# Mutations at the interface of a minibinder with YqiB

The binder covered a surface of YqiB, an uncharacterized protein from Escherichia coli O157:H7, where an N-terminal loop, helices and strands formed a hydrophobic patch with charged edges. Every structure and outcome described here was computed rather than measured.

Target sequence: MKRYTPDFPEMMRLCEMNFSQLRRLLPRNDAPGETVSYQVANAQYRLTIVESTRYTTLVTIEQTAPAISYWSLPSMTVRLYHDAMVAEVCSSQQIFRFKARYDYPNKKLHQRDEKHQINQFLADWLRYCLAHGAMAIPVY

Starting 69-residue binder: MELLNEFRIGDYRILVYRDEDDDIVFYLVDRDGSESEEMDEEQVFRVMILIKSRRGRRMTVRELQAAVA

Here is the predicted structure of the unmutated complex.
Amino acid sequence: MKRYTPDFPEMMRLCEMNFSQLRRLLPRNDAPGETVSYQVANAQYRLTIVESTRYTTLVTIEQTAPAISYWSLPSMTVRLYHDAMVAEVCSSQQIFRFKARYDYPNKKLHQRDEKHQINQFLADWLRYCLAHGAMAIPVY
Amino acid sequence: MELLNEFRIGDYRILVYRDEDDDIVFYLVDRDGSESEEMDEEQVFRVMILIKSRRGRRMTVRELQAAVA
């Protein structure tokens, strides 16, 4: 059985692609609290700017319809690093629970890196959005 | 301790080891041979992001490690 070692070059490439694609969906106004919503096929999603500096933008992504729990996109918090041109998932419901136990070292994992997996999930969601023609929903 | 892999990012190298408890641990080394203390995977990931930024390209191993501690 081959033991897991991180593929950092591949993980960085993944995060670079996520940055490139996610920035296309962000609100034009990046003030904290700004939102944009999208209809993608039969689902609706909302992106909210939580924090924005010259160097980073923190955004949450959540599914707002349908609210079917076993299919639902978990909420994700993603940080975009403008200088490095990468985006990383900082927390999700799964990652958030893991980070809440932050004093526990990751040294006992014998399988795939959870960090890589959640960033791949974001990449898959972004591809899905682009493939299905994400359409901004008017805000009234 | 067993060296499993090594890769470059900018003027730095990241060393991947398996320790005596079968855990994977990491070290950052600059071109002058200065070496960090042990890092976990999350710290390495954050260091790599920092190195890709304009600020991180000019930081010592010590400064990089402190920034992600």
């Amino acid at each position: 059985m081959k033991r897991y070692t991180p593929d950092f070059p591949e993980m960085m490439r993944l995060c670079e692609m996520n940055f490139s694609q996610l920035r296309r969906l962000l609100p034009r106004n990046d003030a904290p609290g700004e939102t944009v919503s999208y209809q993608v096929a039969n689902a609706q999603y909302r992106l909210t700017i939580v924090e924005s500096t010259r160097y980073t933008t923190l955004v949450t992504i959540e599914q707002t319809a349908p609210a079917i729990s076993y299919w639902s996109l978990p909420s994700m918090t993603v940080r975009l690093y403008h200088d490095a041109m990468v985006a990383e998932v900082c927390s999700s419901q799964q990652i958030f629970r893991f980070k809440a136990r932050y004093d526990y070292p990751n040294k006992k994992l014998h399988q795939r890196d959870e960090k890589h997996q959640i960033n791949q999930f974001l990449a898959d969601w972004l591809r899905y959005c682009l493939a299905h023609g994400a359409m901004a929903i008017p805000v009234y | 301790m067993e060296l499993l892999n090594e890769f470059r990012i900018g003027d730095y190298r990241i060393l991947v080891y398996r320790d005596e408890d079968d855990d994977i641990v990491f070290y950052l080394v600059d071109r002058d041979g200065s070496e960090s203390e042990e890092m976990d995977e999350e710290q390495v990931f954050r260091v790599m992001i920092l190195i890709k930024s304009r600020r991180g390209r000019r930081m010592t191993v010590r400064e990089l490690q402190a920034a992600v501690a």

Binder Phe7, Phe26, Glu41, Val44 and Met48 initially surrounded target Phe8. The binder's first helix also laid Phe45, Ile49 and Lys52 across the adjoining surface. Each mutant of the binder was made from, and compared with, the current lead.

## The central helix and its surroundings

The first mutant combined R18N, E38W and R46V. Of the original residues, only Arg18 reached the target, grazing Arg3. The ranking was essentially unchanged, and the starting design was kept. Asn18 met target Lys108, Val46 brushed Tyr81 and Glu88, and Trp38 found no partner.

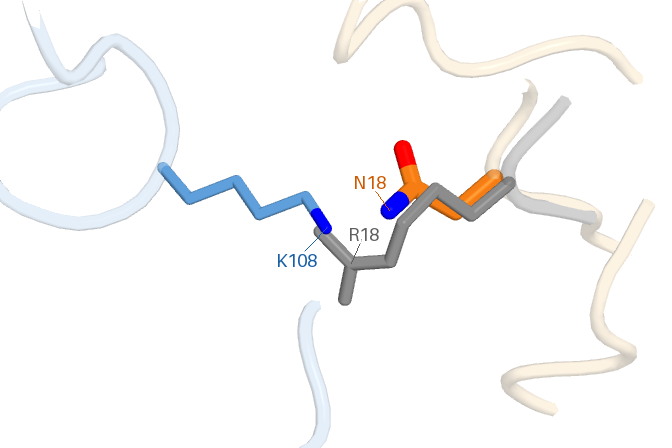
R18N near target Lys108, with the old binder overlaid on the new pose (old side chain gray, new orange, target residues blue). These views use one predicted model apiece and draw its polar contacts as dashes; the text goes by what most predictions agree on, which may be fewer bonds.

F45W and S53G altered Phe45, which lay against target Met11, Met12, Cys15, Glu88 and Lys115, and Ser53, which skimmed Asp83 and Ala84. Predicted affinity rose, and this mutant became the current lead. Trp45 reached target Phe8 and hydrogen-bonded to Glu88, while Gly53 kept serine's light contacts. The larger indole and its NH donor probably helped, although neither mutation was tested alone.

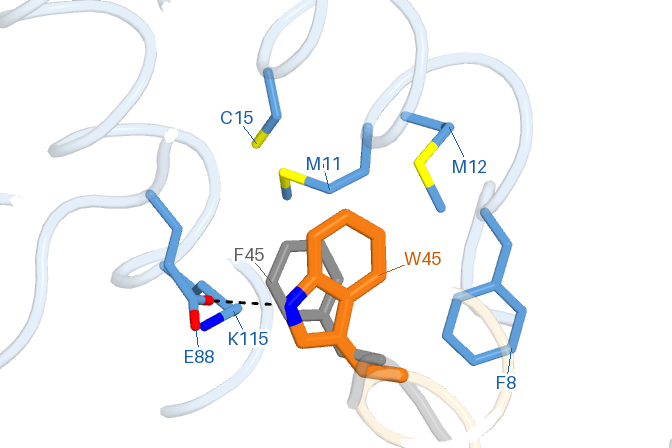
F45W among target Phe8, Met11, Met12, Cys15, Glu88 and Lys115.

L4V shortened a leucine touching target Thr5, and R46E reversed a charge that had no stable partner. The mutant ranked about level and was set aside. Neither new residue engaged the target, suggesting that the Thr5 contact was dispensable.

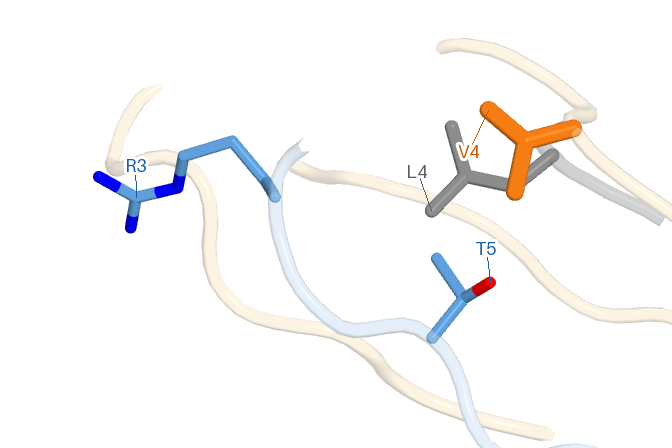
L4V beside target Arg3 and Thr5.

I49V, R54G and Q65A changed Ile49, which rested on target Tyr81 and Val86, Arg54, which grazed Asp83, and the noncontacting Gln65. Predicted affinity held steady, leaving the current lead in place. Valine kept both of isoleucine's partners, so a smaller branched side chain apparently sufficed.

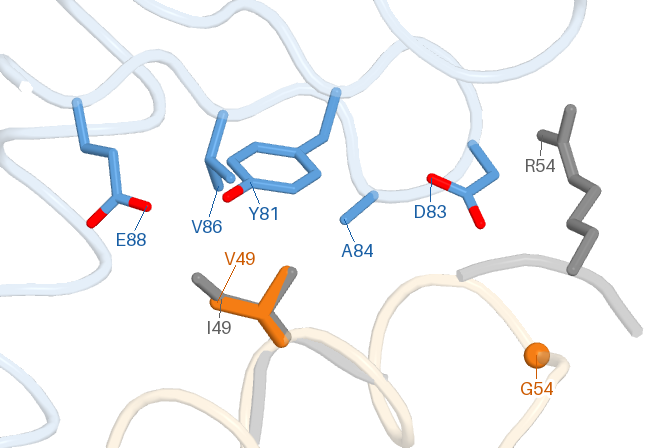
I49V and R54G near target Tyr81, Asp83 and Val86.

R46K, at an unengaged position, was paired with R54G, beside target Asp83. The ranking again barely moved, and neither was retained. Lys46 and Gly54 made no lasting contacts, implying that the arginines had contributed little in this design.

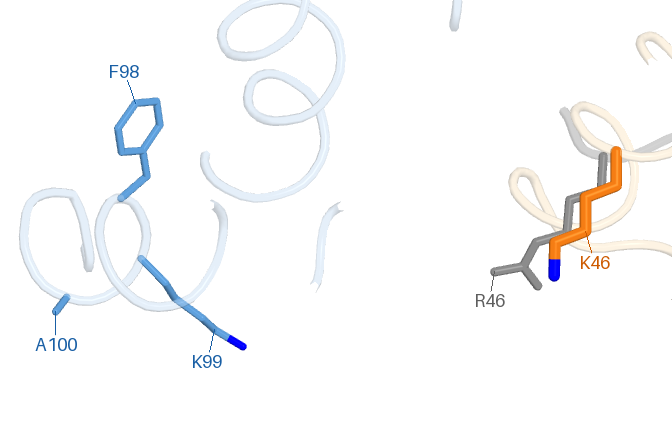
R46K with target Phe98, Lys99 and Ala100.

V44W enlarged a valine touching target Phe8. Its companion, K52N, replaced a lysine that lay across target Met12, Ala84 and Val86 and formed a salt bridge with Glu16. The mutant ranked far lower and was discarded. No reliable binding pose emerged. Crowding around Phe8 or loss of lysine's reach could have been responsible.

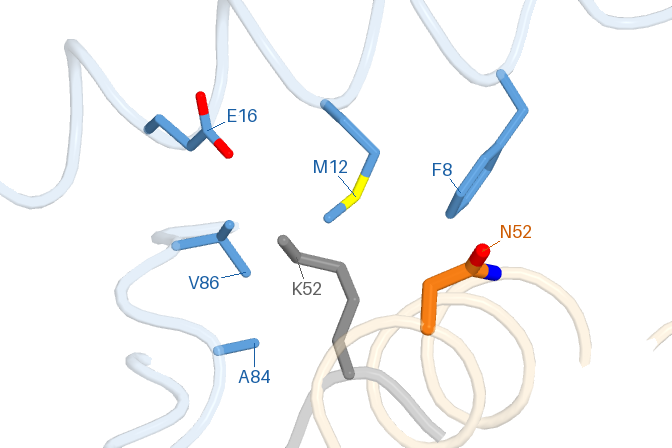
K52N with target Phe8, Met12, Glu16, Ala84 and Val86.

## The binder's sheet and the target's N-terminal loop

L15E, V16I and A69Q all replaced residues without persistent target contacts. This mutant outperformed the current lead in silico and succeeded it. Ile16 lightly touched target Thr5 and Pro6, while binder Leu4 left Thr5. These small shifts did not explain the gain.

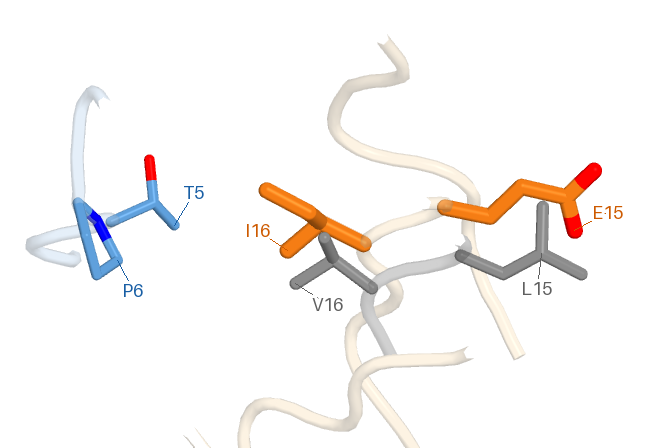
V16I and L15E with target Thr5 and Pro6.

D23N and D30S neutralized two aspartates, neither of which engaged the target. The modelled interaction stayed comparable, and both aspartates were kept. Asn23 brushed target Lys108, and binder Glu42 lost its salt bridge to Lys115 without evident net cost.

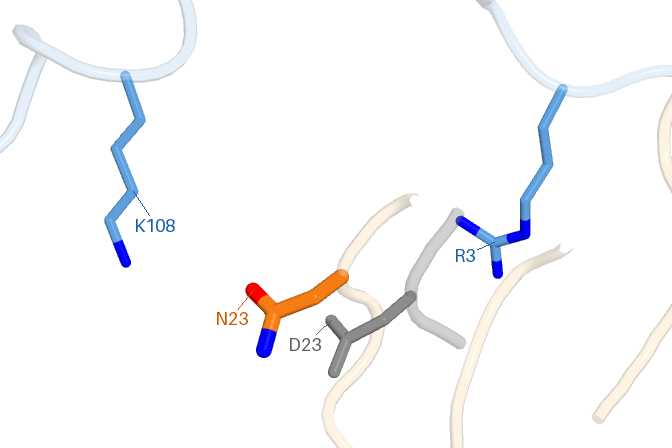
D23N near target Arg3 and Lys108.

N5R and E37D likewise changed residues lacking target partners. Predicted affinity was similar, so the current lead stood. Arg5 formed a salt bridge with target Asp7, but exposed ion pairs often barely repay the cost of displacing water.

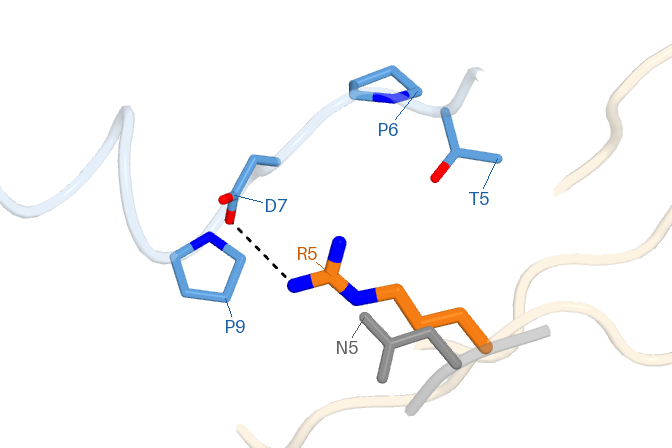
N5R near target Thr5, Pro6, Asp7 and Pro9.

## Where helix and sheet meet the target

I24L changed a residue skimming target Tyr4 and Thr5, while W45F reverted the tryptophan spanning Phe8 and Glu88. The mutant ranked lower and was dropped. Leu24 settled against target Tyr4 and Pro6, but Phe45 lacked the Phe8 contact and the Glu88 hydrogen bond. Together with the earlier gain, this pointed to a preference for tryptophan.

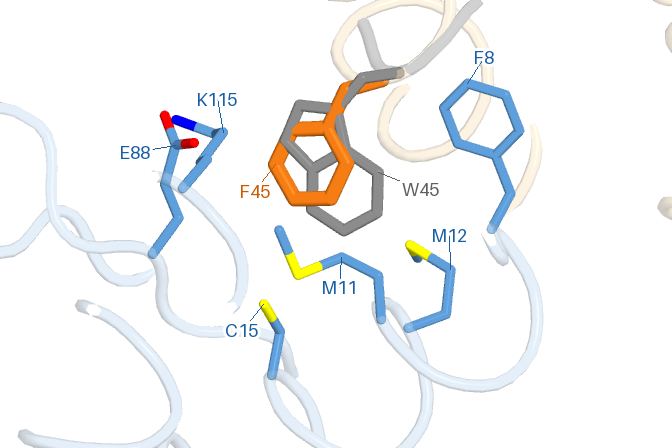
W45F among target Phe8, Met11, Met12, Cys15, Glu88 and Lys115.

V44M and I49M replaced the branched residues lying on target Phe8 and on Tyr81 and Val86, respectively. Predicted affinity fell sharply, and neither was adopted. The methionines kept those partners, but binder Trp45 lost Phe8 and the salt bridge from binder Glu42 to target Lys115 broke. Longer, flexible side chains may have disturbed the helix's seating, though their individual effects were unresolved.

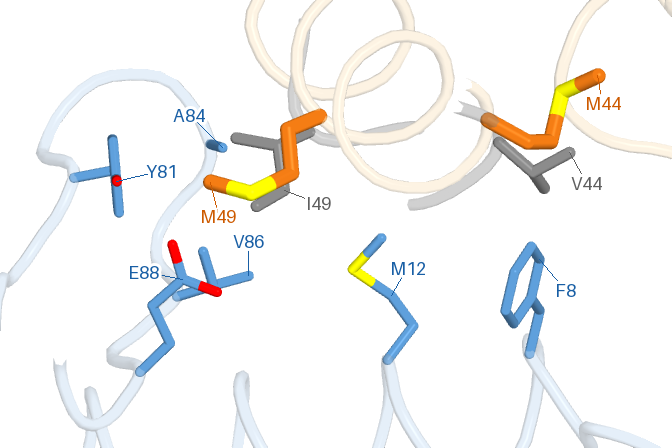
I49M and V44M near target Phe8, Tyr81 and Val86.

N5R, I24L and R31E came next. Of the old residues, only Ile24 touched the target, lightly, at Tyr4 and Thr5. The mutant ranked alongside the current lead without replacing it. Arg5 again paired with target Asp7 and Leu24 met Tyr4 and Pro6, yet these added contacts brought no net benefit.

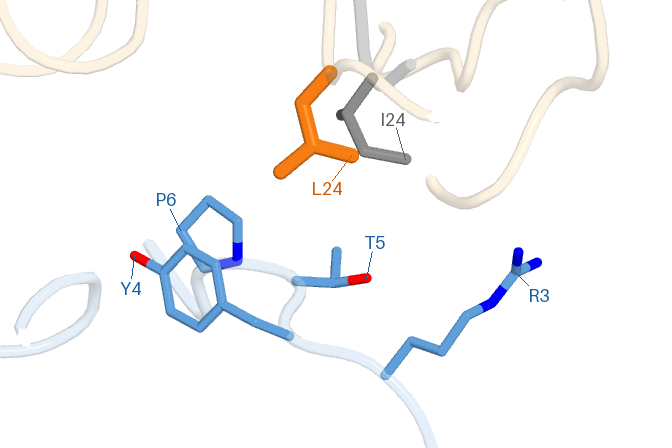
I24L beside target Arg3, Tyr4, Thr5 and Pro6.

N5R was then combined with D23N and R54G, all at positions unengaged in the current lead. The modelled interaction was little changed, and none was carried forward. Arg5 bridged to target Asp7 and Asn23 hydrogen-bonded to Arg3, again suggesting limited returns from peripheral polar contacts.

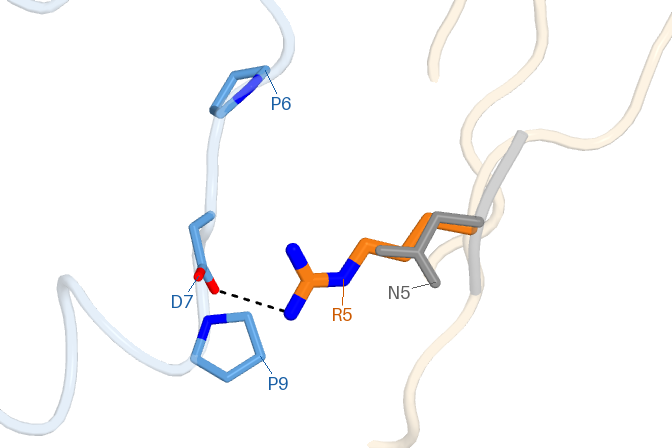
N5R near target Pro6, Asp7 and Pro9.

I24E, E41Y and G53L replaced Ile24, which grazed target Tyr4 and Thr5, Glu41, which lay on Pro6 and Phe8, and Gly53, beside Asp83 and Ala84. The mutant underperformed in silico and was rejected. Glu24 formed a salt bridge with target Arg112, Tyr41 added Arg112 and Lys115, and Leu53 pressed against Asp83 and Ala84. However, binder Phe26, Trp45 and Ile49 lost Pro6, Lys115 and Val86, respectively, so the added bulk or charge may have displaced the central packing.

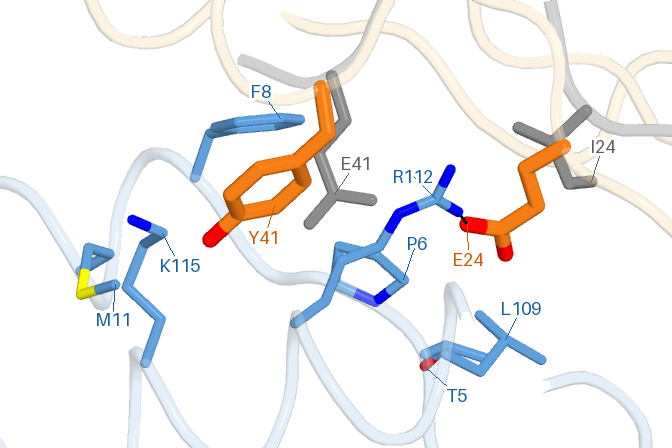
E41Y and I24E near target Pro6, Phe8, Arg112 and Lys115.

I24L, at the light contact with target Tyr4 and Thr5, was next paired with M39L, at a noncontacting strand position. The modelled interaction got stronger, making this the current lead. Leu24 lay against target Tyr4 and Pro6, binder Ile16 reached Phe8, and binder Glu41 hydrogen-bonded to Tyr4. A closer fit to the loop was plausible, but earlier mutants containing I24L had shown no gain. Leu39, though still without target contacts, may have contributed indirectly.

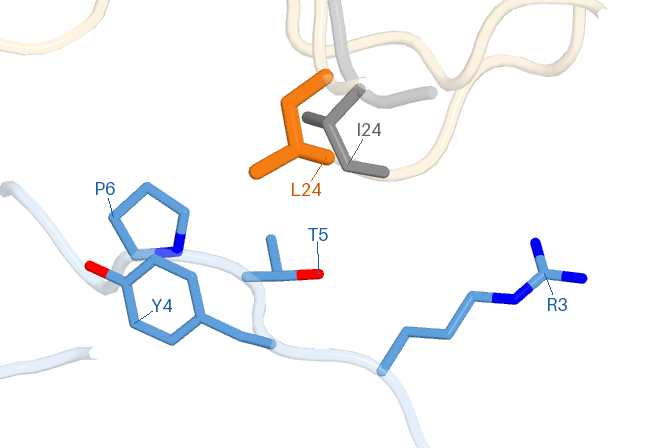
I24L with target Arg3, Tyr4, Thr5 and Pro6.

## The hydrophobic patch and its charged rim

R18Q removed a positive charge beside target Arg3, and W45K replaced the indole contacting Phe8, Met11, Met12, Cys15, Glu88 and Lys115. The mutant was expected to be a far weaker binder and was not kept. It could not be placed confidently on the target. Exchanging a broad ring for a charge on the hydrophobic patch was the likelier cause, although W45K was not isolated.

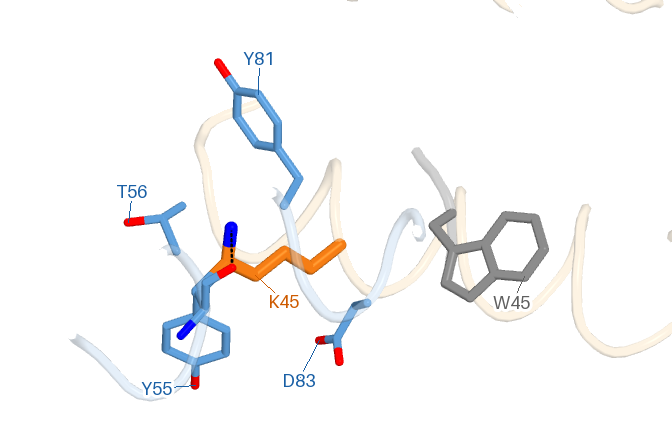
W45K with target Tyr55, Thr56, Tyr81 and Asp83, the old binder overlaid on the new pose.

R18D reversed the charge beside target Arg3, while K52L replaced the lysine spanning Met12, Glu16, Ala84 and Val86. Predicted affinity remained about the same, and the current lead stayed. Asp18 formed a salt bridge with target Arg3, and Leu52 retained only Met12 and Ala84. Either hydrophobic packing sufficed at position 52, or the new ion pair offset the lost one.

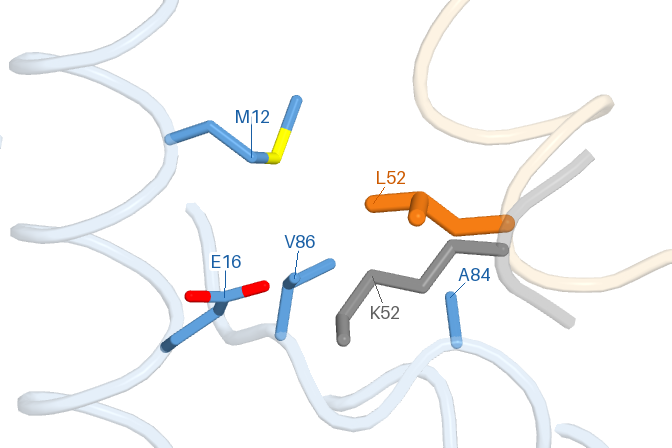
K52L among target Met12, Glu16, Ala84 and Val86.

## The interface as a whole

The best design carried L15E, V16I, I24L, M39L, F45W, S53G and A69Q. It ranked far higher than the starting binder, with a confidently predicted interface.

Final sequence: MELLNEFRIGDYRIEIYRDEDDDLVFYLVDRDGSESEELDEEQVWRVMILIKGRRGRRMTVRELQAAVQ

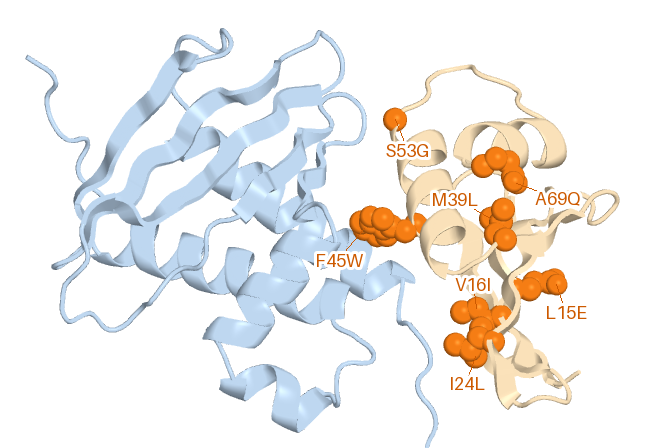
The final complex, with the target pale blue, the binder pale orange and side chains differing from the start as orange spheres.

The predictions favored enclosing target Phe8 with binder Phe7, Ile16, Phe26, Val44, Trp45 and Met48. Tryptophan appeared to suit position 45 by combining broad hydrophobic packing with a hydrogen bond to target Glu88. Compact branched residues fitted nearby: valine at 44, and isoleucine or valine at 49, against target Tyr81 and Val86. Binder Leu24 and Glu41 covered target Tyr4 and Pro6, in a design that also carried Leu39. Position 52 accepted lysine or, alongside R18D, leucine, both offering aliphatic surface to target Met12 and Ala84.

With the caveat that mutations were tested in combination, the predictions argued against enlarging Val44, replacing Trp45, or adding charge at 24 together with bulk at 41 and 53. Extra salt bridges at the rim brought no clear predicted gain.